The starting design was a 63-residue helical minibinder that lay with its first two helices against the target, a PIN domain-containing protein from Cyanophyceae.

Target sequence: MAESYLIYLDVCCLNRPFDDWRQDRIRLEGQTILDIFKRFSSEEWKLVSSEAIEAELNRMVNLDKLDRIRKLLQVAENKIILTEEIDKRSQEIEKLGFGLYDSFHIACAETAKVDVLLTTDDRLLKKAIKYSHLLKVKLDNPVTWLMNTFVLK

Starting design: METEEEKFIAYALRDFLKYMRQAKTPKRKALIRRIKRRMLREFIDDPEKAEAVFEAFDEKAKQ

The binder's first helix ran along target residues Glu51 to Val61. Its second set Ile35 and Met39 against a hydrophobic patch around the target's Phe104, while Arg28, Arg34 and Arg38 paired with target carboxylates. All structures and binding outcomes here were computed, not measured.

Round 1 changed the binder's Tyr11 to Gln and Tyr19 to Met, both in the first helix. The short version: better predicted binding. Tyr11 had rested on the target's Val61, whereas Gln11 packed on Asn58 and hydrogen-bonded to the backbone of Asn58 and Met60. An amide suits exposed backbone, which may explain the gain, though the edits were not separated. Met19 still touched the target's Glu51, but hydrogen bonding to Glu54 was lost, as was binder Lys18's salt bridge there. This variant became the current lead.

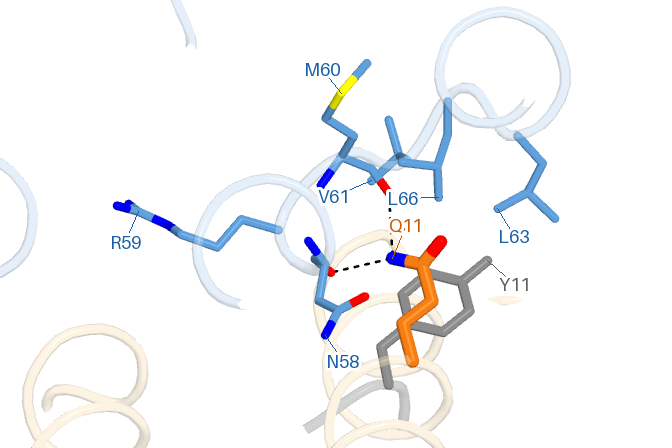
Tyr11 to Gln near target Asn58, Met60 and Val61, with the old side chain gray, the new one orange and target residues blue. Dashes in these pictures mark polar contacts in a single prediction; the description keeps to bonds found in a majority of the models.

Round 2 changed Leu31 to Phe and Arg38 to Tyr in the second helix. As far as predicted binding went, the pair was highly detrimental. The variant could not be placed reliably, so its contacts were unknown. Leu31 had lain against the target's Thr83, Glu84 and Asp87, and Arg38 had formed a salt bridge with Asp87. Lost charge or added bulk could have been responsible.

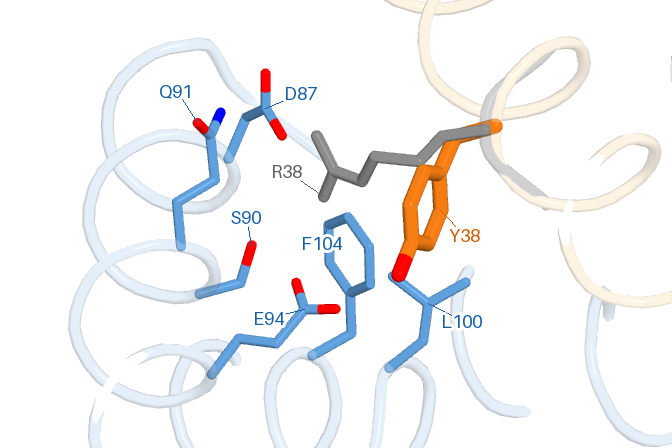
Arg38 to Tyr, laid onto the earlier design's pose, near target Asp87, Gln91 and Phe104.

Round 3 combined Arg38 to Tyr with Phe43 to Ser. Expected effect on affinity: strongly detrimental. Again no dependable pose emerged. Phe43 had only grazed the target's Arg59, so suspicion fell on the repeated loss of Arg38, whose charged tip and long stem suited a site both acidic and hydrophobic.

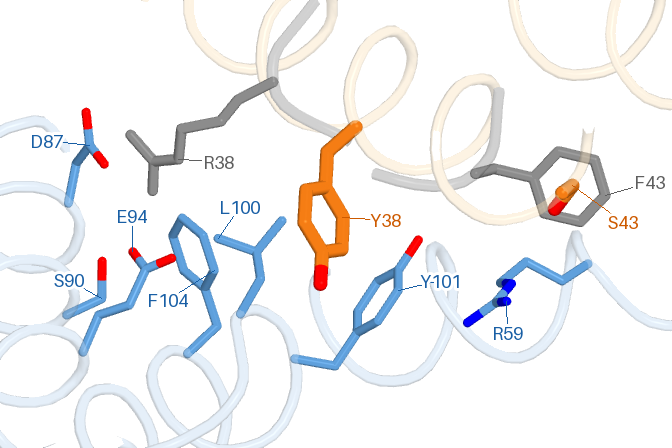
Arg38 to Tyr and Phe43 to Ser, with target Arg59, Asp87 and Phe104.

Round 4 changed Arg28 to Ala and Phe43 to Trp. The variant's predicted affinity sank far below that of the current lead. Its placement was uncertain. Arg28, in the second helix, had linked the target's Glu51 to the backbone of Leu82 through a salt bridge and a hydrogen bond. Alanine can make neither, although the larger ring at 43 may also have mattered.

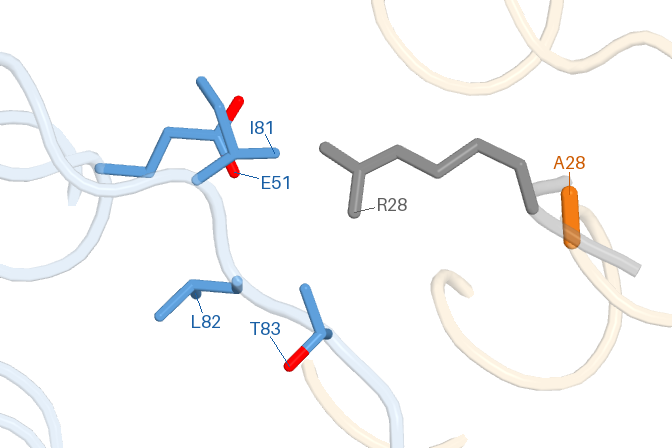
Arg28 to Ala beside target Glu51 and Leu82.

Round 5 changed Phe8 to Tyr and Asp15 to Arg in the first helix. In short, binding was expected to be much worse. Phe8 had packed on the target's Asn58 and Arg59, and Asp15 had hydrogen-bonded to Asn58. A long arginine may have fitted poorly there, but without a trustworthy pose the cause stayed open.

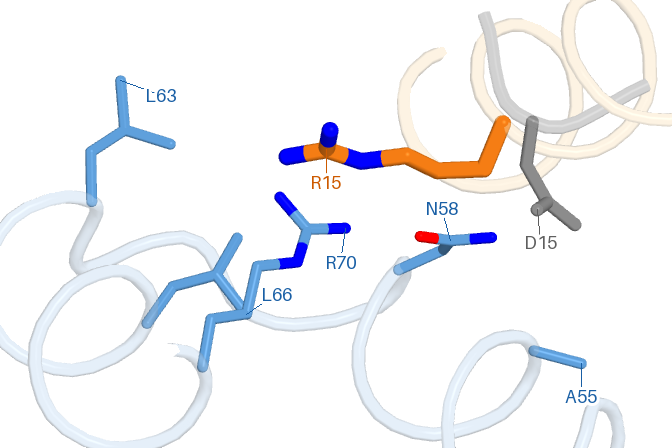
Asp15 to Arg near target Ala55 and Asn58.

Round 6 changed Glu4 to Asp and Glu42 to Asp. For binding the target, these edits were predicted to be beneficial. Residue 4, in the first helix, stayed on the target's Val61. In the second helix, Asp42 kept its contact with Leu100 and gained a salt bridge to the target's Arg59, while binder Arg38 slipped off Leu100. The shorter side chain plausibly placed its charge better. Both edits entered the current lead.

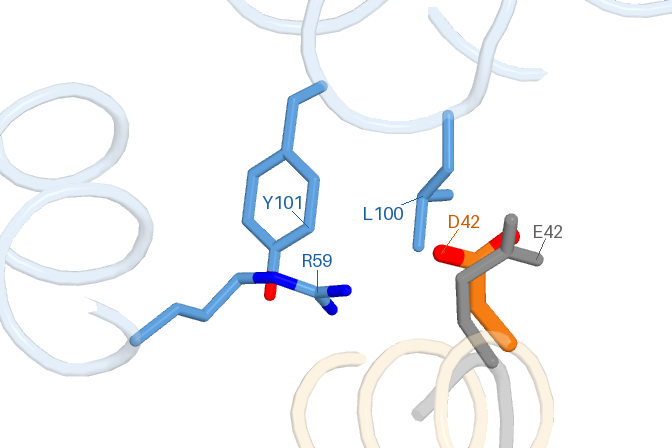
Glu42 to Asp with target Arg59, Leu100 and Tyr101.

Round 7 changed Ala12 to Thr and Asp42 to His. The computed effect on affinity was severely detrimental. Neither residue at 12 held a lasting target contact. His42 still touched the target's Leu100 but gave up the Arg59 salt bridge, a plausible cost. Binder Arg38 gained a hydrogen bond to Ser90, while Asp4 left Val61 and Gln11 lost its bond to the Asn58 backbone.

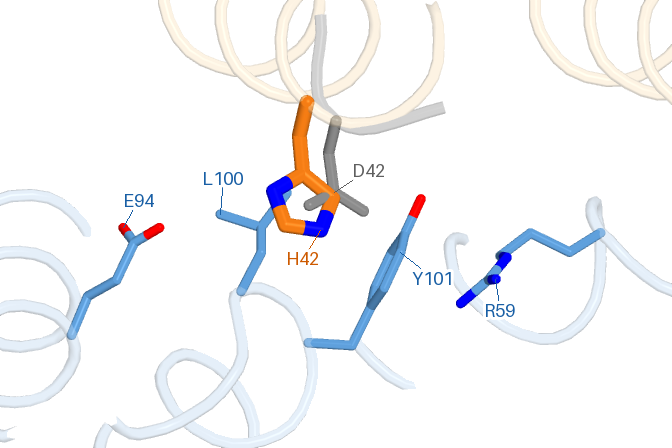
Asp42 to His near target Arg59 and Leu100.

Round 8 paired Asp15 to Gln with Asp42 to His. Modelled affinity fell well below the current lead's. Gln15 removed a negative charge near the target's Glu54, kept the Asn58 hydrogen bond, packed on Glu54 and Ala55, and bonded to the Glu51 backbone. Binder Met19 and Arg38 also gained contacts. His42 again lacked the Arg59 salt bridge, which may have outweighed all this.

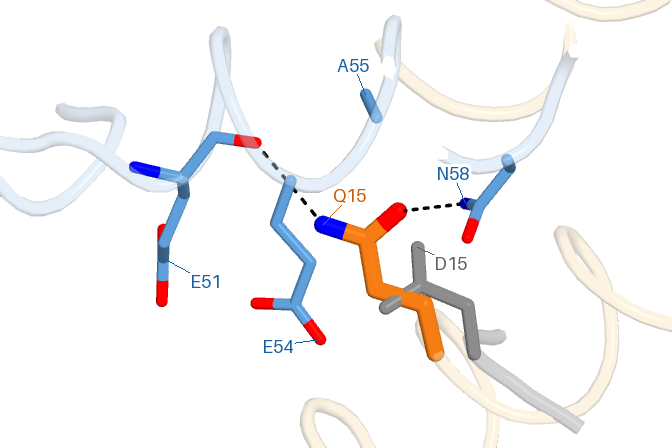
Asp15 to Gln among target Glu51, Glu54, Ala55 and Asn58.

Round 9 returned Asp4 to Glu and changed Met39 to Leu. The short version: binding was predicted to be much weaker. Residue 4 touched the target's Val61 either way. Met39 had spanned the target's Ala55, Leu100, Tyr101 and Phe104, but Leu39 reached only Leu100 and Tyr101. The shorter, branched chain seemed to underfill this patch, though the edit at 4 may have contributed.

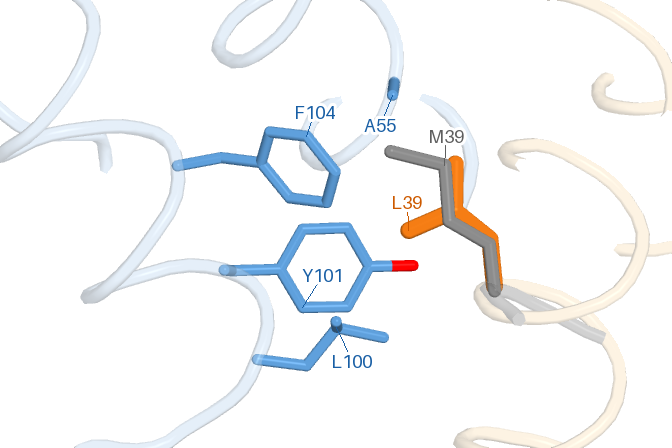
Met39 to Leu against target Ala55, Leu100, Tyr101 and Phe104.

Round 10 changed Phe43 to Asp and the binder's Glu55 to Gln. As far as modelled binding went, this was beneficial. Where Phe43 had merely brushed the target's Arg59, Asp43 formed a salt bridge with it, hydrogen-bonded to Tyr101 and packed on both. Binder Arg38 added a hydrogen bond to Ser90. Residue 55, in the third helix, stayed clear of the target, so Asp43 was the likelier source of the gain. Both edits were carried forward, and in this new lead Asp42 retained only its Leu100 contact.

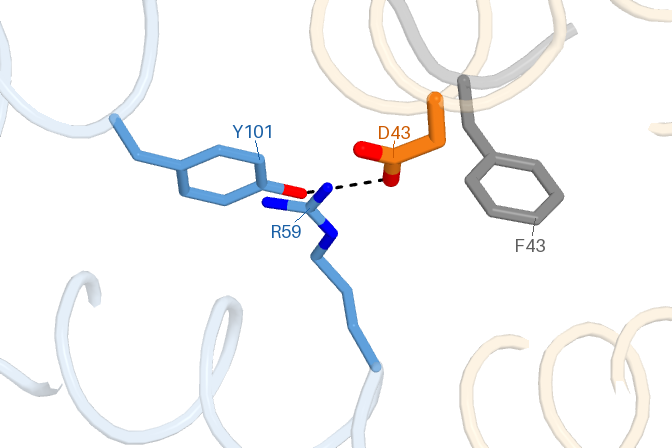
Phe43 to Asp beside target Arg59 and Tyr101.

Round 11 changed Asp15 to Gln and Lys18 to Glu. Predicted effect on affinity: heavily detrimental. Asp15 had by then simply packed on the target's Asn58, whereas Gln15 hydrogen-bonded to Asn58, Glu54 and the Glu51 backbone. Residue 18 had no stable contact before or after. However, binder Asp42 left Leu100, and Asp43 lost its Tyr101 bond and its packing on Arg59. Gains on the first helix may have come at the second's expense.

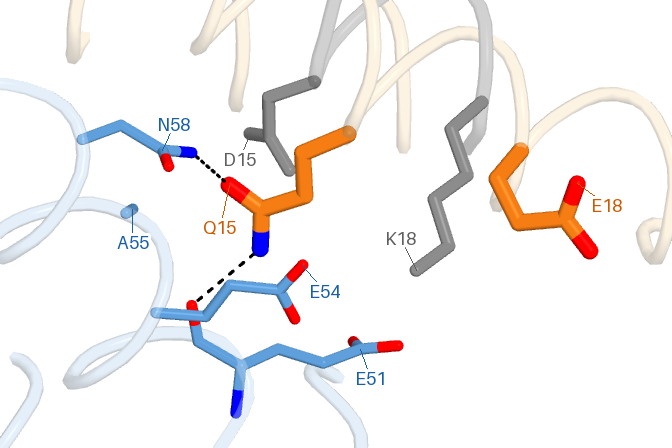
Asp15 to Gln and Lys18 to Glu near target Glu51, Glu54 and Asn58.

Round 12 changed Ile35 to Gly and Arg38 to Gln. The variant's computed affinity dropped far beneath the current lead's. No reliable pose was found. Ile35 had packed on the target's Leu82, Asp87 and Phe104, and Arg38 had formed salt bridges with Asp87 and Glu94. Glycine offers no side chain and weakens helices, and glutamine is uncharged, so either edit could have been costly.

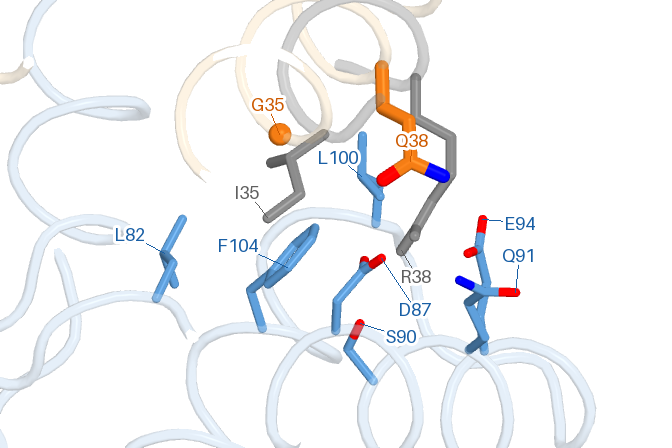
Ile35 to Gly and Arg38 to Gln near target Leu82, Asp87, Glu94 and Phe104.

Round 13 changed Gln11 to Thr and Asp43 to Glu. In brief, predicted binding was far worse. Thr11 touched the target's Asn58 but made no backbone hydrogen bonds. Glu43 kept the Arg59 salt bridge but lost Tyr101. Both results suggested that side-chain length mattered as well as polarity.

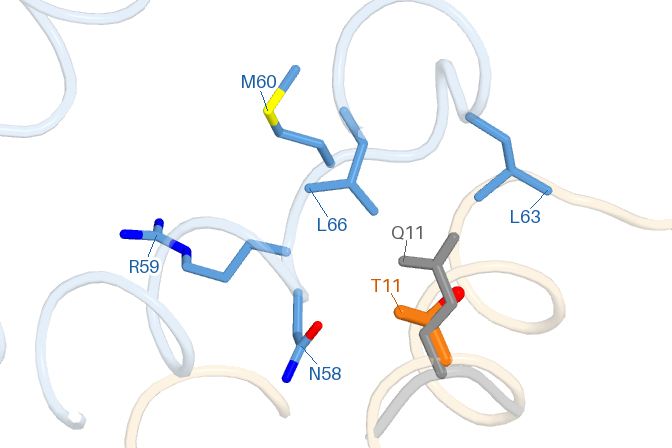
Gln11 to Thr near target Asn58 and Met60.

Round 14 combined Arg28 to Phe with Asp43 to Glu. For target binding, the pair was expected to be very detrimental. The variant had no credible pose. Since Glu43 had allowed one in round 13, the likelier cause was losing Arg28's bonds to the target's Glu51 and Leu82.

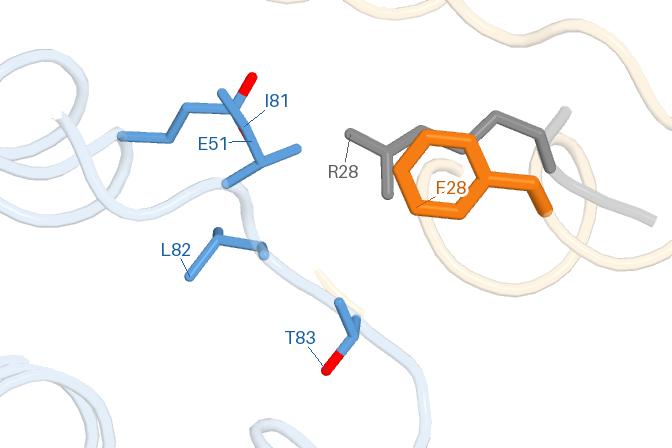
Arg28 to Phe beside target Glu51 and Leu82.

Round 15 changed Gln11 back to Tyr and Asp43 to Leu. The modelled effect on affinity was sharply detrimental. Tyr11 only skimmed the target's Asn58, Met60 and Val61, and Leu43 scarcely reached Arg59. Both positions lost their polar bonds, apparently with little packing in return.

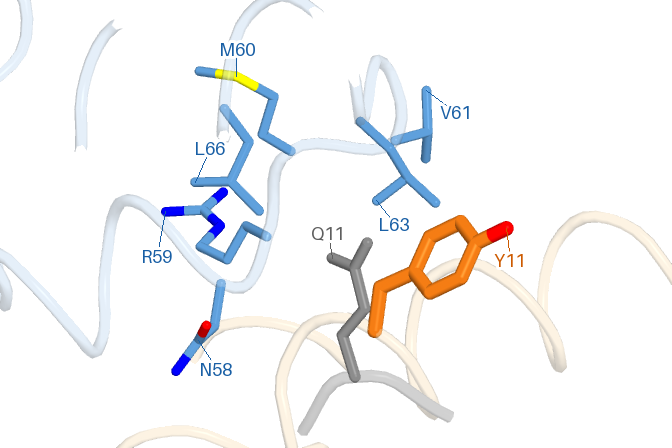
Gln11 to Tyr near target Asn58, Met60 and Val61.

Round 16 changed Gln11 to Ile and Asp15 to Thr. Predicted affinity ended up far below the current lead's. Ile11, unable to hydrogen-bond through its side chain, hardly met the target's Asn58 and Met60. Thr15 bonded to Asn58 and the Glu54 backbone, but binder Asp4, Asp42 and Asp43 all lost packing. As in round 11, new contacts at 15 came with losses elsewhere.

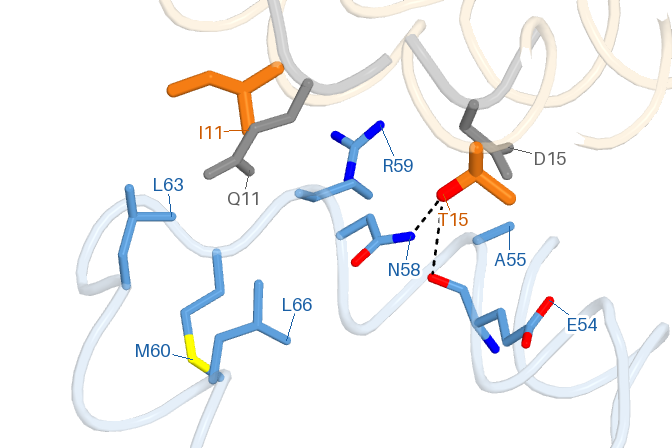
Gln11 to Ile and Asp15 to Thr near target Glu54, Asn58 and Met60.

Round 17 changed Gln11 to Trp and Asp42 to Met. The short version: binding was expected to be much poorer. Trp11 packed on the target's Asn58 without the backbone bonds, and Met42 touched Leu100 as Asp42 had. Binder Phe16 and Met19 gained contacts with Ala55 and Glu51, while Asp4 left Val61. Extra hydrophobic packing seemingly could not replace the polar groups.

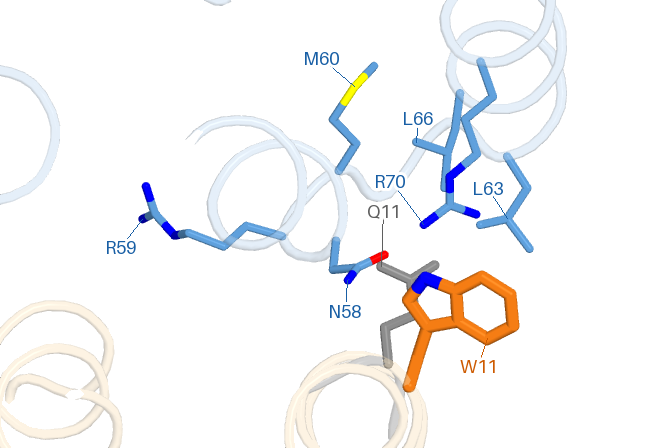
Gln11 to Trp near target Asn58 and Met60.

The best design was the round 10 lead, predicted to bind far better than the start, with a confidently modelled interface. It carried Glu4 to Asp, Tyr11 to Gln, Tyr19 to Met, Glu42 to Asp, Phe43 to Asp and Glu55 to Gln.

Final design: METDEEKFIAQALRDFLKMMRQAKTPKRKALIRRIKRRMLRDDIDDPEKAEAVFQAFDEKAKQ

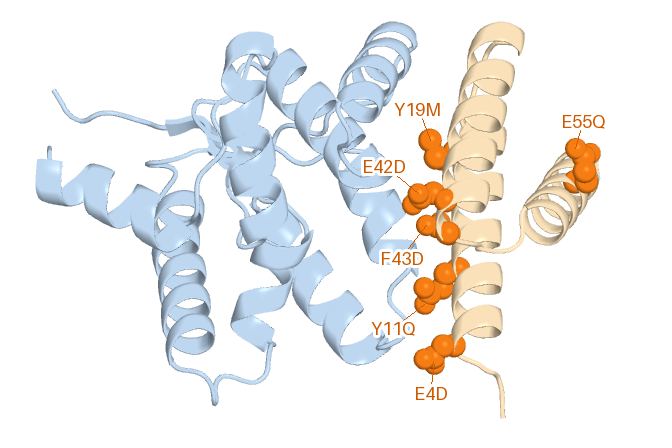
The final complex, with the target pale blue, the binder pale orange and side chains differing from the start as orange spheres.

The predictions favored a hydrophobic center with closely fitted polar groups around it. On the binder, that meant Ile35 and a flexible Met39 over the target's Phe104 patch, Arg28 facing Glu51, and Arg34 and Arg38 facing Glu84, Asp87 and Glu94. They also favored Gln11 against the backbone of the target's Asn58 and Met60, and short acidic side chains at 42 and 43 near Arg59 and Tyr101. They weighed against removing Arg28 or Arg38, putting hydrophobic residues at 11, 42 or 43, and replacing Asp15, even for extra contacts. Because every round paired two edits, these preferences for individual positions remained inferences.